Interviewer: An exposed phenylalanine sits on a loop beside a long, oily helical face of our target, DNA topoisomerase IV from Pedobacter. The starting binder is a 67-residue minibinder with two helices.

Target sequence: MKILMTALVCGIMACSLGSQAQKLSDNQLKSNIQPIENPVNRLVQLEPVSFEYNKDWSTRLKLGQNKQFGFVAEDLGKVFPELVFTQNKDYPSGKNASKMASVNKVDLEALVPVLVAAMKEQQAEIENLKKEISGLKNAGLADQKQRMQGK

Starting binder: SKKLEKIEKQFKSLSKILEALIKNAKKDDKEKDKDGGDSEKSTKILKMVKKLNKYMIKQLKEIKKES

Designer: That is the target's Phe69, near binder helix 1, while helix 2 follows the target from Val112 to Ile133. Every structure and outcome here is computed, not measured. Each round mutates the parent, the best binder so far.

Interviewer: First come tyrosine in place of Leu4, glutamate in place of Lys27 and alanine in place of Glu31. Leu4 touches target Leu129, Lys27 skims a target loop, and Glu31 has no steady partner. Worth pursuing?

Designer: Not for binding, which is predicted to be about unchanged. Tyr4 only grazes Leu129 while Glu27 gains target Phe69, so the effects may cancel.

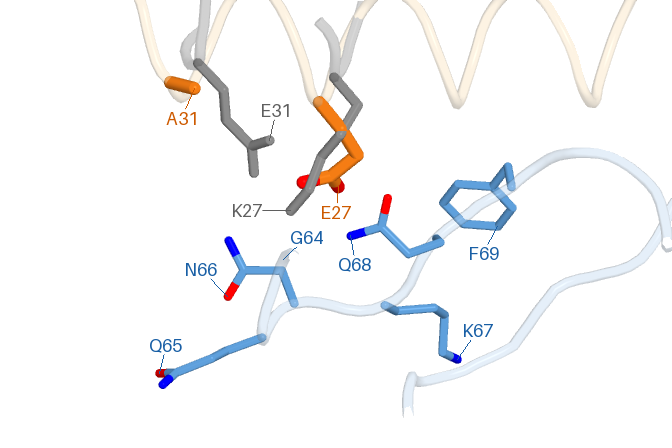
Glutamate in place of Lys27 and alanine in place of Glu31 near target Lys67, Gln68 and Phe69, with old side chains gray, new ones orange and target residues blue. Each close-up shows one of several predicted models, with close polar atoms joined by dashes; some don't hold up in repeat predictions, and the text doesn't count them.

Interviewer: Next, phenylalanine in place of Leu4, glutamate in place of Leu21 and isoleucine in place of Val49. Leu21 touches target Leu108 and Leu111; Val49 touches Leu115 and Met119. Which way does binding move?

Designer: Sharply downward, by prediction. Phe4 hardly reaches target Leu129, Ile49 trades Leu115 for Val116, and Glu21 keeps the same neighbours. Burying a charge among leucines is probably costly, though it isn't isolated here.

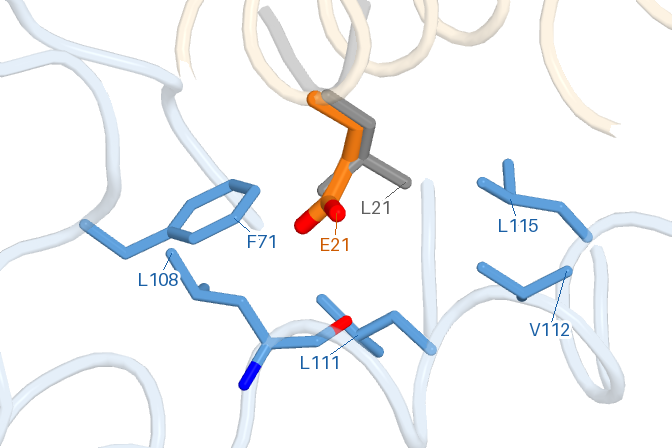
Glutamate in place of Leu21, with target Leu108 and Leu111.

Interviewer: Take methionine in place of Leu14, phenylalanine in place of Leu21 and valine in place of Leu46. Leu14 nestles among target Leu43, Leu115, Ala118 and Gln122, and Leu46 meets Val112. Improvement or regression?

Designer: A large predicted regression. Met14 gains target Met119 but loses Leu115 and Gln122, Phe21 exchanges Leu111 for Val112, and Val46 keeps Val112. All remain hydrophobic, so shape may be the problem.

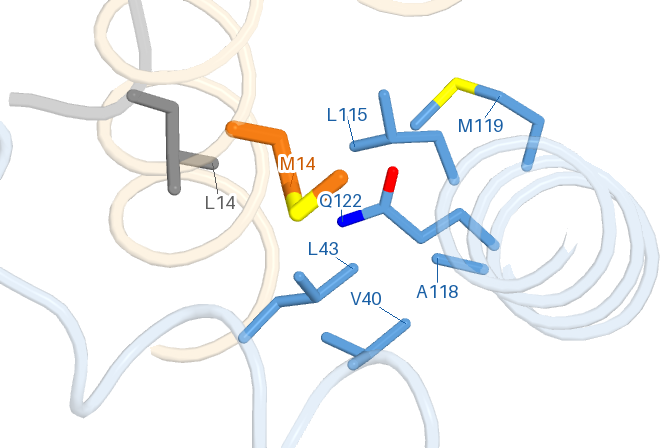
Methionine in place of Leu14, with target Leu43, Leu115, Ala118 and Met119.

Interviewer: Now phenylalanine in place of Leu14, methionine in place of Ala20 and glycine in place of Asn53. Ala20 touches target Pro48, and Asn53 brushes Met119. I need at least the parent's binding. Does this clear that bar?

Designer: No, the prediction falls short. Phe14 adds target Val40 and Val44, and Met20 reaches the Phe69 loop, but binder Leu21, Asn24 and Ile45 lose contacts. The ring may crowd the interface, or glycine may loosen helix 2.

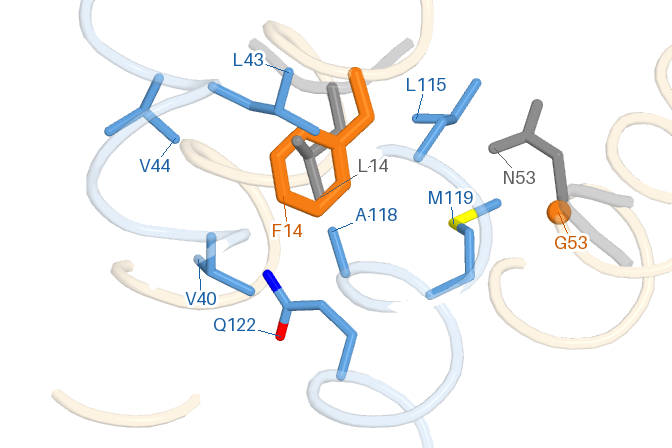
Phenylalanine in place of Leu14 and glycine in place of Asn53, with target Leu43, Leu115 and Met119.

Interviewer: Is alanine in place of Leu46, which rests against target Val112, worth pursuing?

Designer: No, it is predicted to bind worse. Alanine scarcely reaches Val112, suggesting that leucine's length matters.

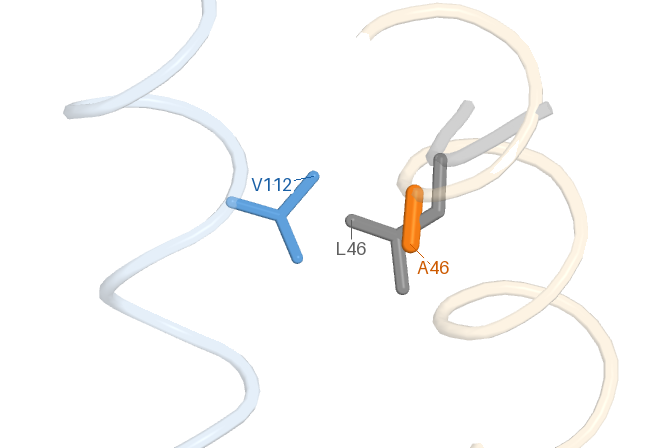
Alanine in place of Leu46, with target Val112.

Interviewer: Where does arginine in place of Lys41 move binding? That helix 2 lysine has no lasting target contact.

Designer: Upward in the prediction, so this becomes the parent. Arg41 has no lasting contact either. Elsewhere, binder Ile17 gains target Leu115, Leu52 gains Met119 and Lys27 bonds to the Lys67 backbone, while Leu14 loses Leu115 and Ala118. Any benefit seems indirect.

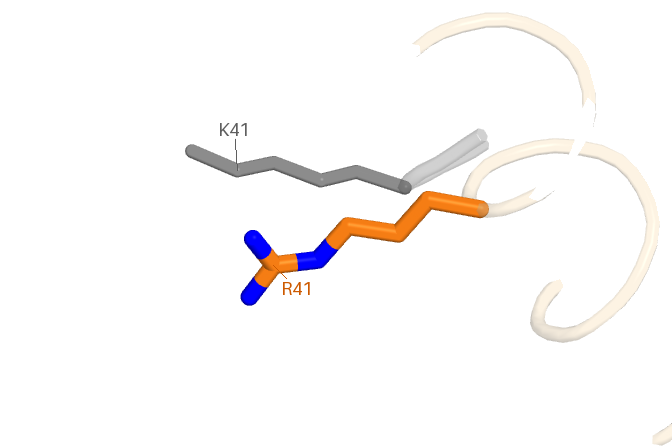
Arginine in place of Lys41, with no target residue close enough to draw.

Interviewer: Consider leucine in place of Glu66, which ends helix 2 just within reach of target Lys137. Improvement or regression?

Designer: A predicted regression. Leu66 finds target Ile133, but binder Phe11 and Leu52 lose Met119. An oily contact at the edge apparently doesn't compensate for that shift or the lost charge.

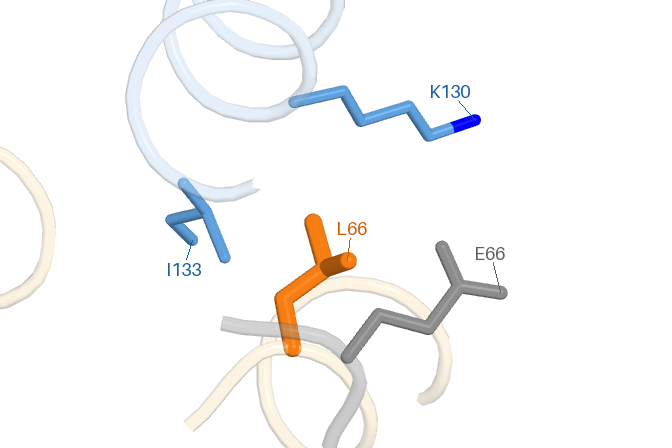
Leucine in place of Glu66, with target Lys130 and Ile133 and the old binder laid onto the new pose.

Interviewer: Does glutamate in place of Gln10 clear the parent's bar? The glutamine lies against target Val40 and Val44 and hydrogen-bonds to Gln122.

Designer: No, it is predicted to fall far short. Glu10 keeps those contacts, so they don't explain it. A negative charge near the valines and target Glu125 may be unwelcome in this parent.

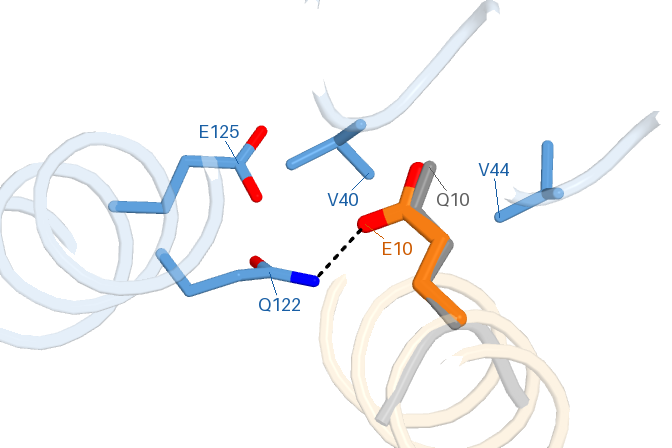
Glutamate in place of Gln10, with target Val40, Val44, Gln122 and Glu125.

Interviewer: Then methionine in place of Ala20, histidine in place of Asn24 and aspartate in place of Met48. Ala20 touches target Pro48, Asn24 touches Phe69 and bonds to its backbone, and Met48 has no steady partner. Worth pursuing?

Designer: Yes, predicted binding improves, and all three enter the new parent. Met20 spans target Pro48, Phe69, Gly70 and Phe71. His24 gives up the hydrogen bond but touches Phe69 and Leu108, while Asp48 stays clear. Fuller loop coverage plausibly helps, although Met20 also appeared in a losing combination and can't take sole credit.

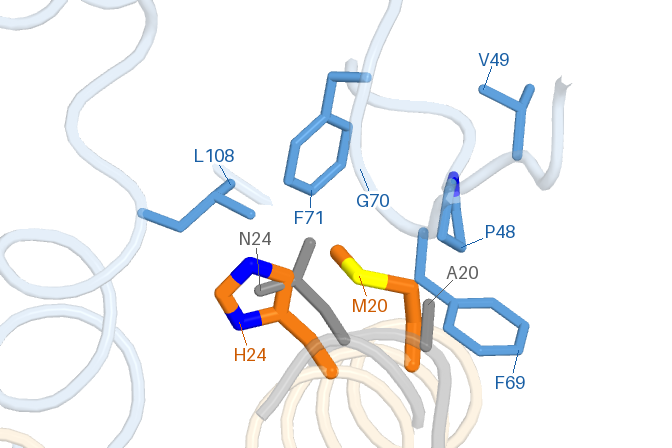
Methionine in place of Ala20 and histidine in place of Asn24, with target Pro48, Phe69, Phe71 and Leu108.

Interviewer: Binder Lys23 also leans on target Phe69. Which way does leucine in place of Lys23 move binding?

Designer: Predicted binding stays about put, and the parent stands. Leu23 touches the same ring, perhaps doing what lysine's carbon chain already does.

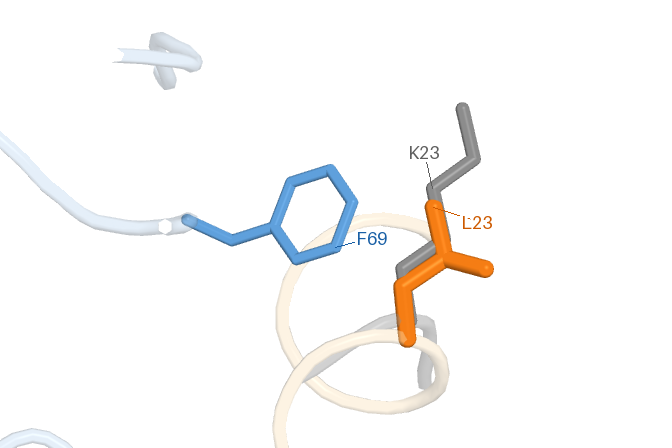
Leucine in place of Lys23, with target Phe69.

Interviewer: Try glutamate in place of Gln10, isoleucine in place of Leu14 and glutamine in place of Glu62. Gln10 still bonds to target Gln122, Leu14 now also touches Val40 and Met119, and Glu62 has no regular partner. Improvement or regression?

Designer: A large regression in the models. Glu10 loses that bond and sits near target Glu125, a like charge. Ile14 loses Leu115, Ala118 and Gln122. Either could hurt.

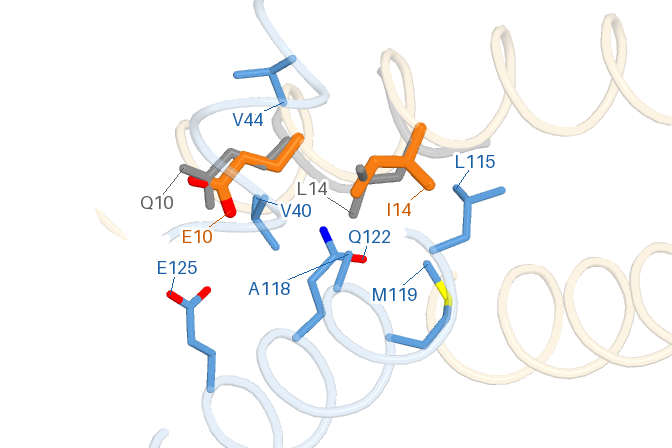
Isoleucine in place of Leu14 and glutamate in place of Gln10, with target Leu115, Ala118, Gln122 and Glu125.

Interviewer: What about glutamate in place of Gln10 and glutamine in place of Glu62, now with arginine in place of Lys12, which also lacks a target partner? Does that clear the bar?

Designer: Yes, it roughly matches the parent in prediction, without replacing it. Glu10 keeps the target valines and the Gln122 bond; Arg12 and Gln62 stay uninvolved. Glutamate's cost therefore seems to depend on context, which casts suspicion on the previous round's Ile14.

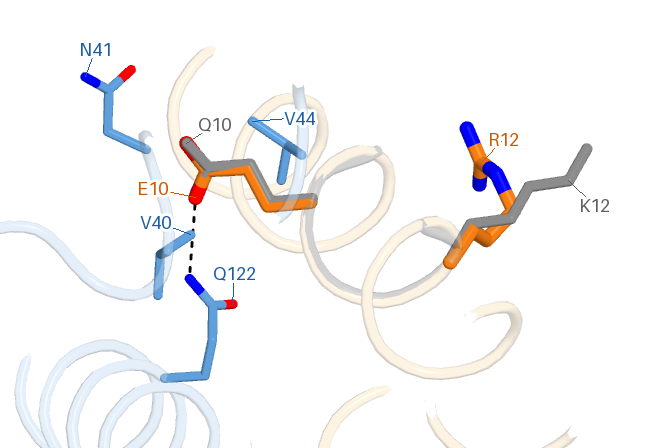
Glutamate in place of Gln10 and arginine in place of Lys12, with target Val40, Val44 and Gln122.

Interviewer: Is tyrosine in place of Leu46, the partner of target Val112, worth pursuing?

Designer: No, predicted binding is far worse. Tyr46 makes no stable target contact, and binder Leu4, Ile7 and Leu14 lose contacts too. With alanine also losing, this spot seems to need a medium-sized aliphatic chain.

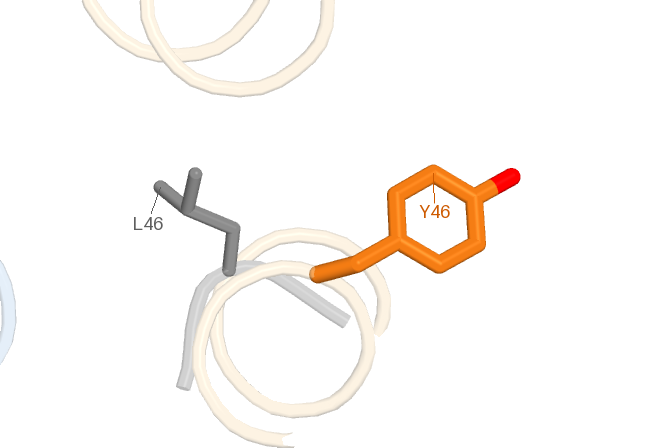
Tyrosine in place of Leu46, with the old binder laid onto the new pose and no target residue near enough to draw.

Interviewer: Next, glutamate in place of Lys16, arginine in place of Lys23 and glutamine in place of Met56. The lysines touch target Pro48 and Phe69 respectively; Met56 lies across Met119, Gln122, Gln123 and Ile126. Which direction?

Designer: Steeply downward, as modelled. Glu16 loses Pro48 and Arg23 keeps Phe69. Gln56 hydrogen-bonds to both target glutamines and the Met119 backbone, but those bonds may not repay burying a polar group. The blame could be shared.

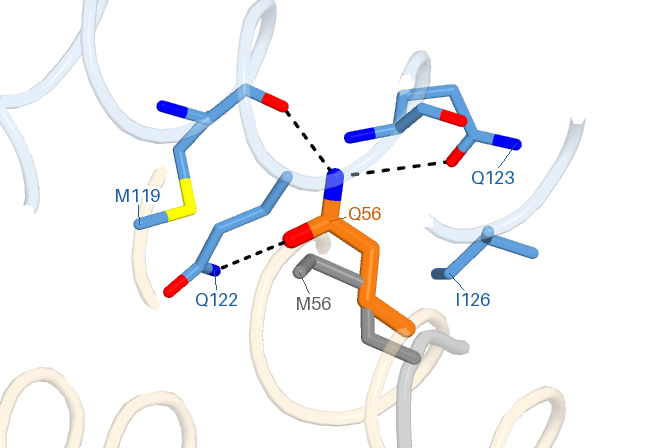
Glutamine in place of Met56, with target Met119, Gln122, Gln123 and Ile126.

Interviewer: Binder Leu52 touches target Met119. Is isoleucine in place of Leu52 an improvement or a regression?

Designer: A predicted regression. Ile52 loses Met119, as does binder Leu18. Branching nearer the backbone probably leaves it poorly shaped to reach.

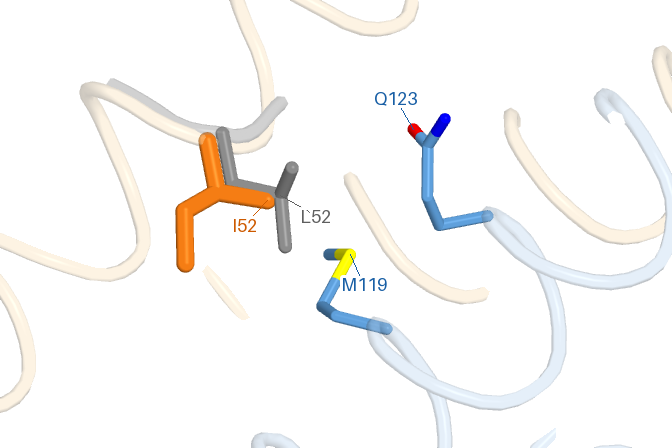
Isoleucine in place of Leu52, with target Met119 and Gln123.

Interviewer: Now isoleucine in place of Leu14, lysine in place of Asp38 and tyrosine in place of Met56. Leu14 and Met56 both touch target Met119 and Gln122; Asp38 grazes Glu109. Does this clear the bar?

Designer: No, the prediction is far below it. Ile14 again loses target Leu115, Ala118 and Gln122, Tyr56 keeps only Gln123 and Ile126, and Lys38 still just grazes Glu109. Poorer packing at the centre is the likely cause.

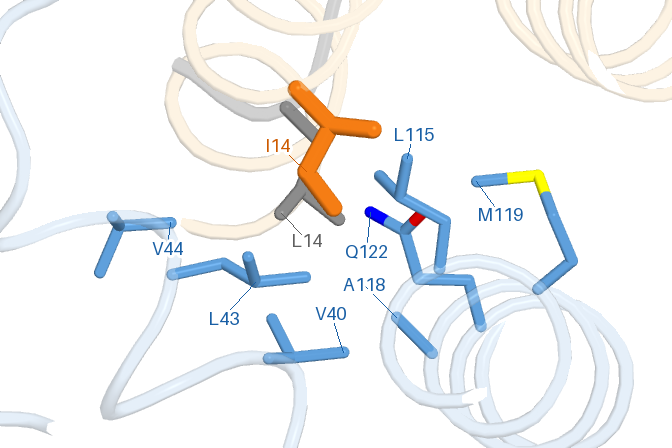
Isoleucine in place of Leu14, with target Leu43, Leu115, Ala118 and Gln122.

Interviewer: Is alanine in place of Ser13, which touches target Val44, worth pursuing?

Designer: Not for binding; the prediction is essentially level. Alanine keeps Val44, so the hydroxyl appears dispensable.

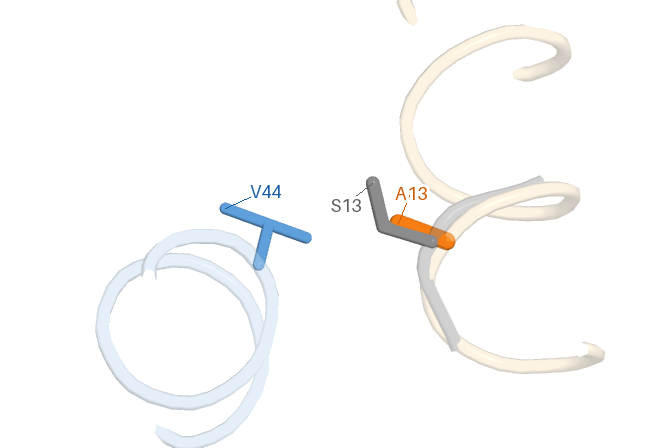
Alanine in place of Ser13, with target Val44.

Interviewer: Take asparagine in place of Gln10, tyrosine in place of Met20 and aspartate in place of Glu66. Gln10 bonds to target Gln122, Met20 covers the loops, and Glu66 now forms a salt bridge with Lys137. Which direction?

Designer: Neither; predicted binding holds about steady. Asn10 keeps the target valines without the bond, and Asp66 loses the bridge. Tyr20 keeps Pro48 and Phe69, trading Gly70 and Phe71 for Val49 and Ser50. Those polar links may be minor, or tyrosine may compensate.

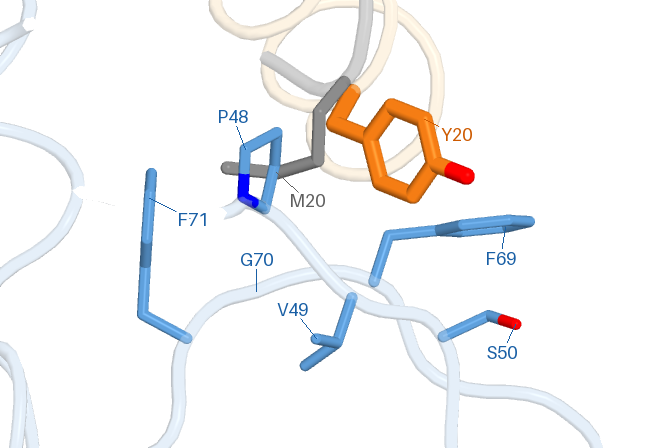
Tyrosine in place of Met20, with target Pro48, Val49, Ser50 and Phe69.

Interviewer: Which design comes out best overall?

Designer: The round nine parent, carrying Met20, His24, Arg41 and Asp48. It is predicted to bind far better than the start, with a confidently modelled interface.

Final binder: SKKLEKIEKQFKSLSKILEMLIKHAKKDDKEKDKDGGDSERSTKILKDVKKLNKYMIKQLKEIKKES

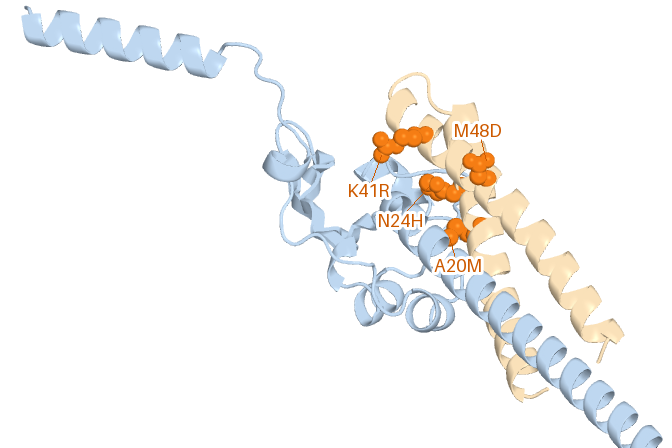
The whole final complex, target pale blue and binder pale orange, with side chains that differ from the start as orange spheres.

Interviewer: What does this target want from a binder?

Designer: The predictions favor a closely fitted hydrophobic core: binder Leu14 between target Leu43 and Leu115, Leu46 against Val112, Leu52 against Met119, and Met56 stretching from Met119 to Ile126. The evidence is cleanest for Leu46 and Leu52, each mutated alone. They also favor a large side chain at binder position 20 covering target Pro48 and Phe69, alongside His24, and Arg41 for reasons the contacts leave unclear.

Binder positions 13 and 23 tolerate the modest swaps tried, while position 10 is safest as a neutral amide and 66 as an acid. The predictions argue against shrinking or enlarging Leu46, substituting isoleucine for the core leucines and, less certainly, burying charged or polar groups at binder positions 21 and 56.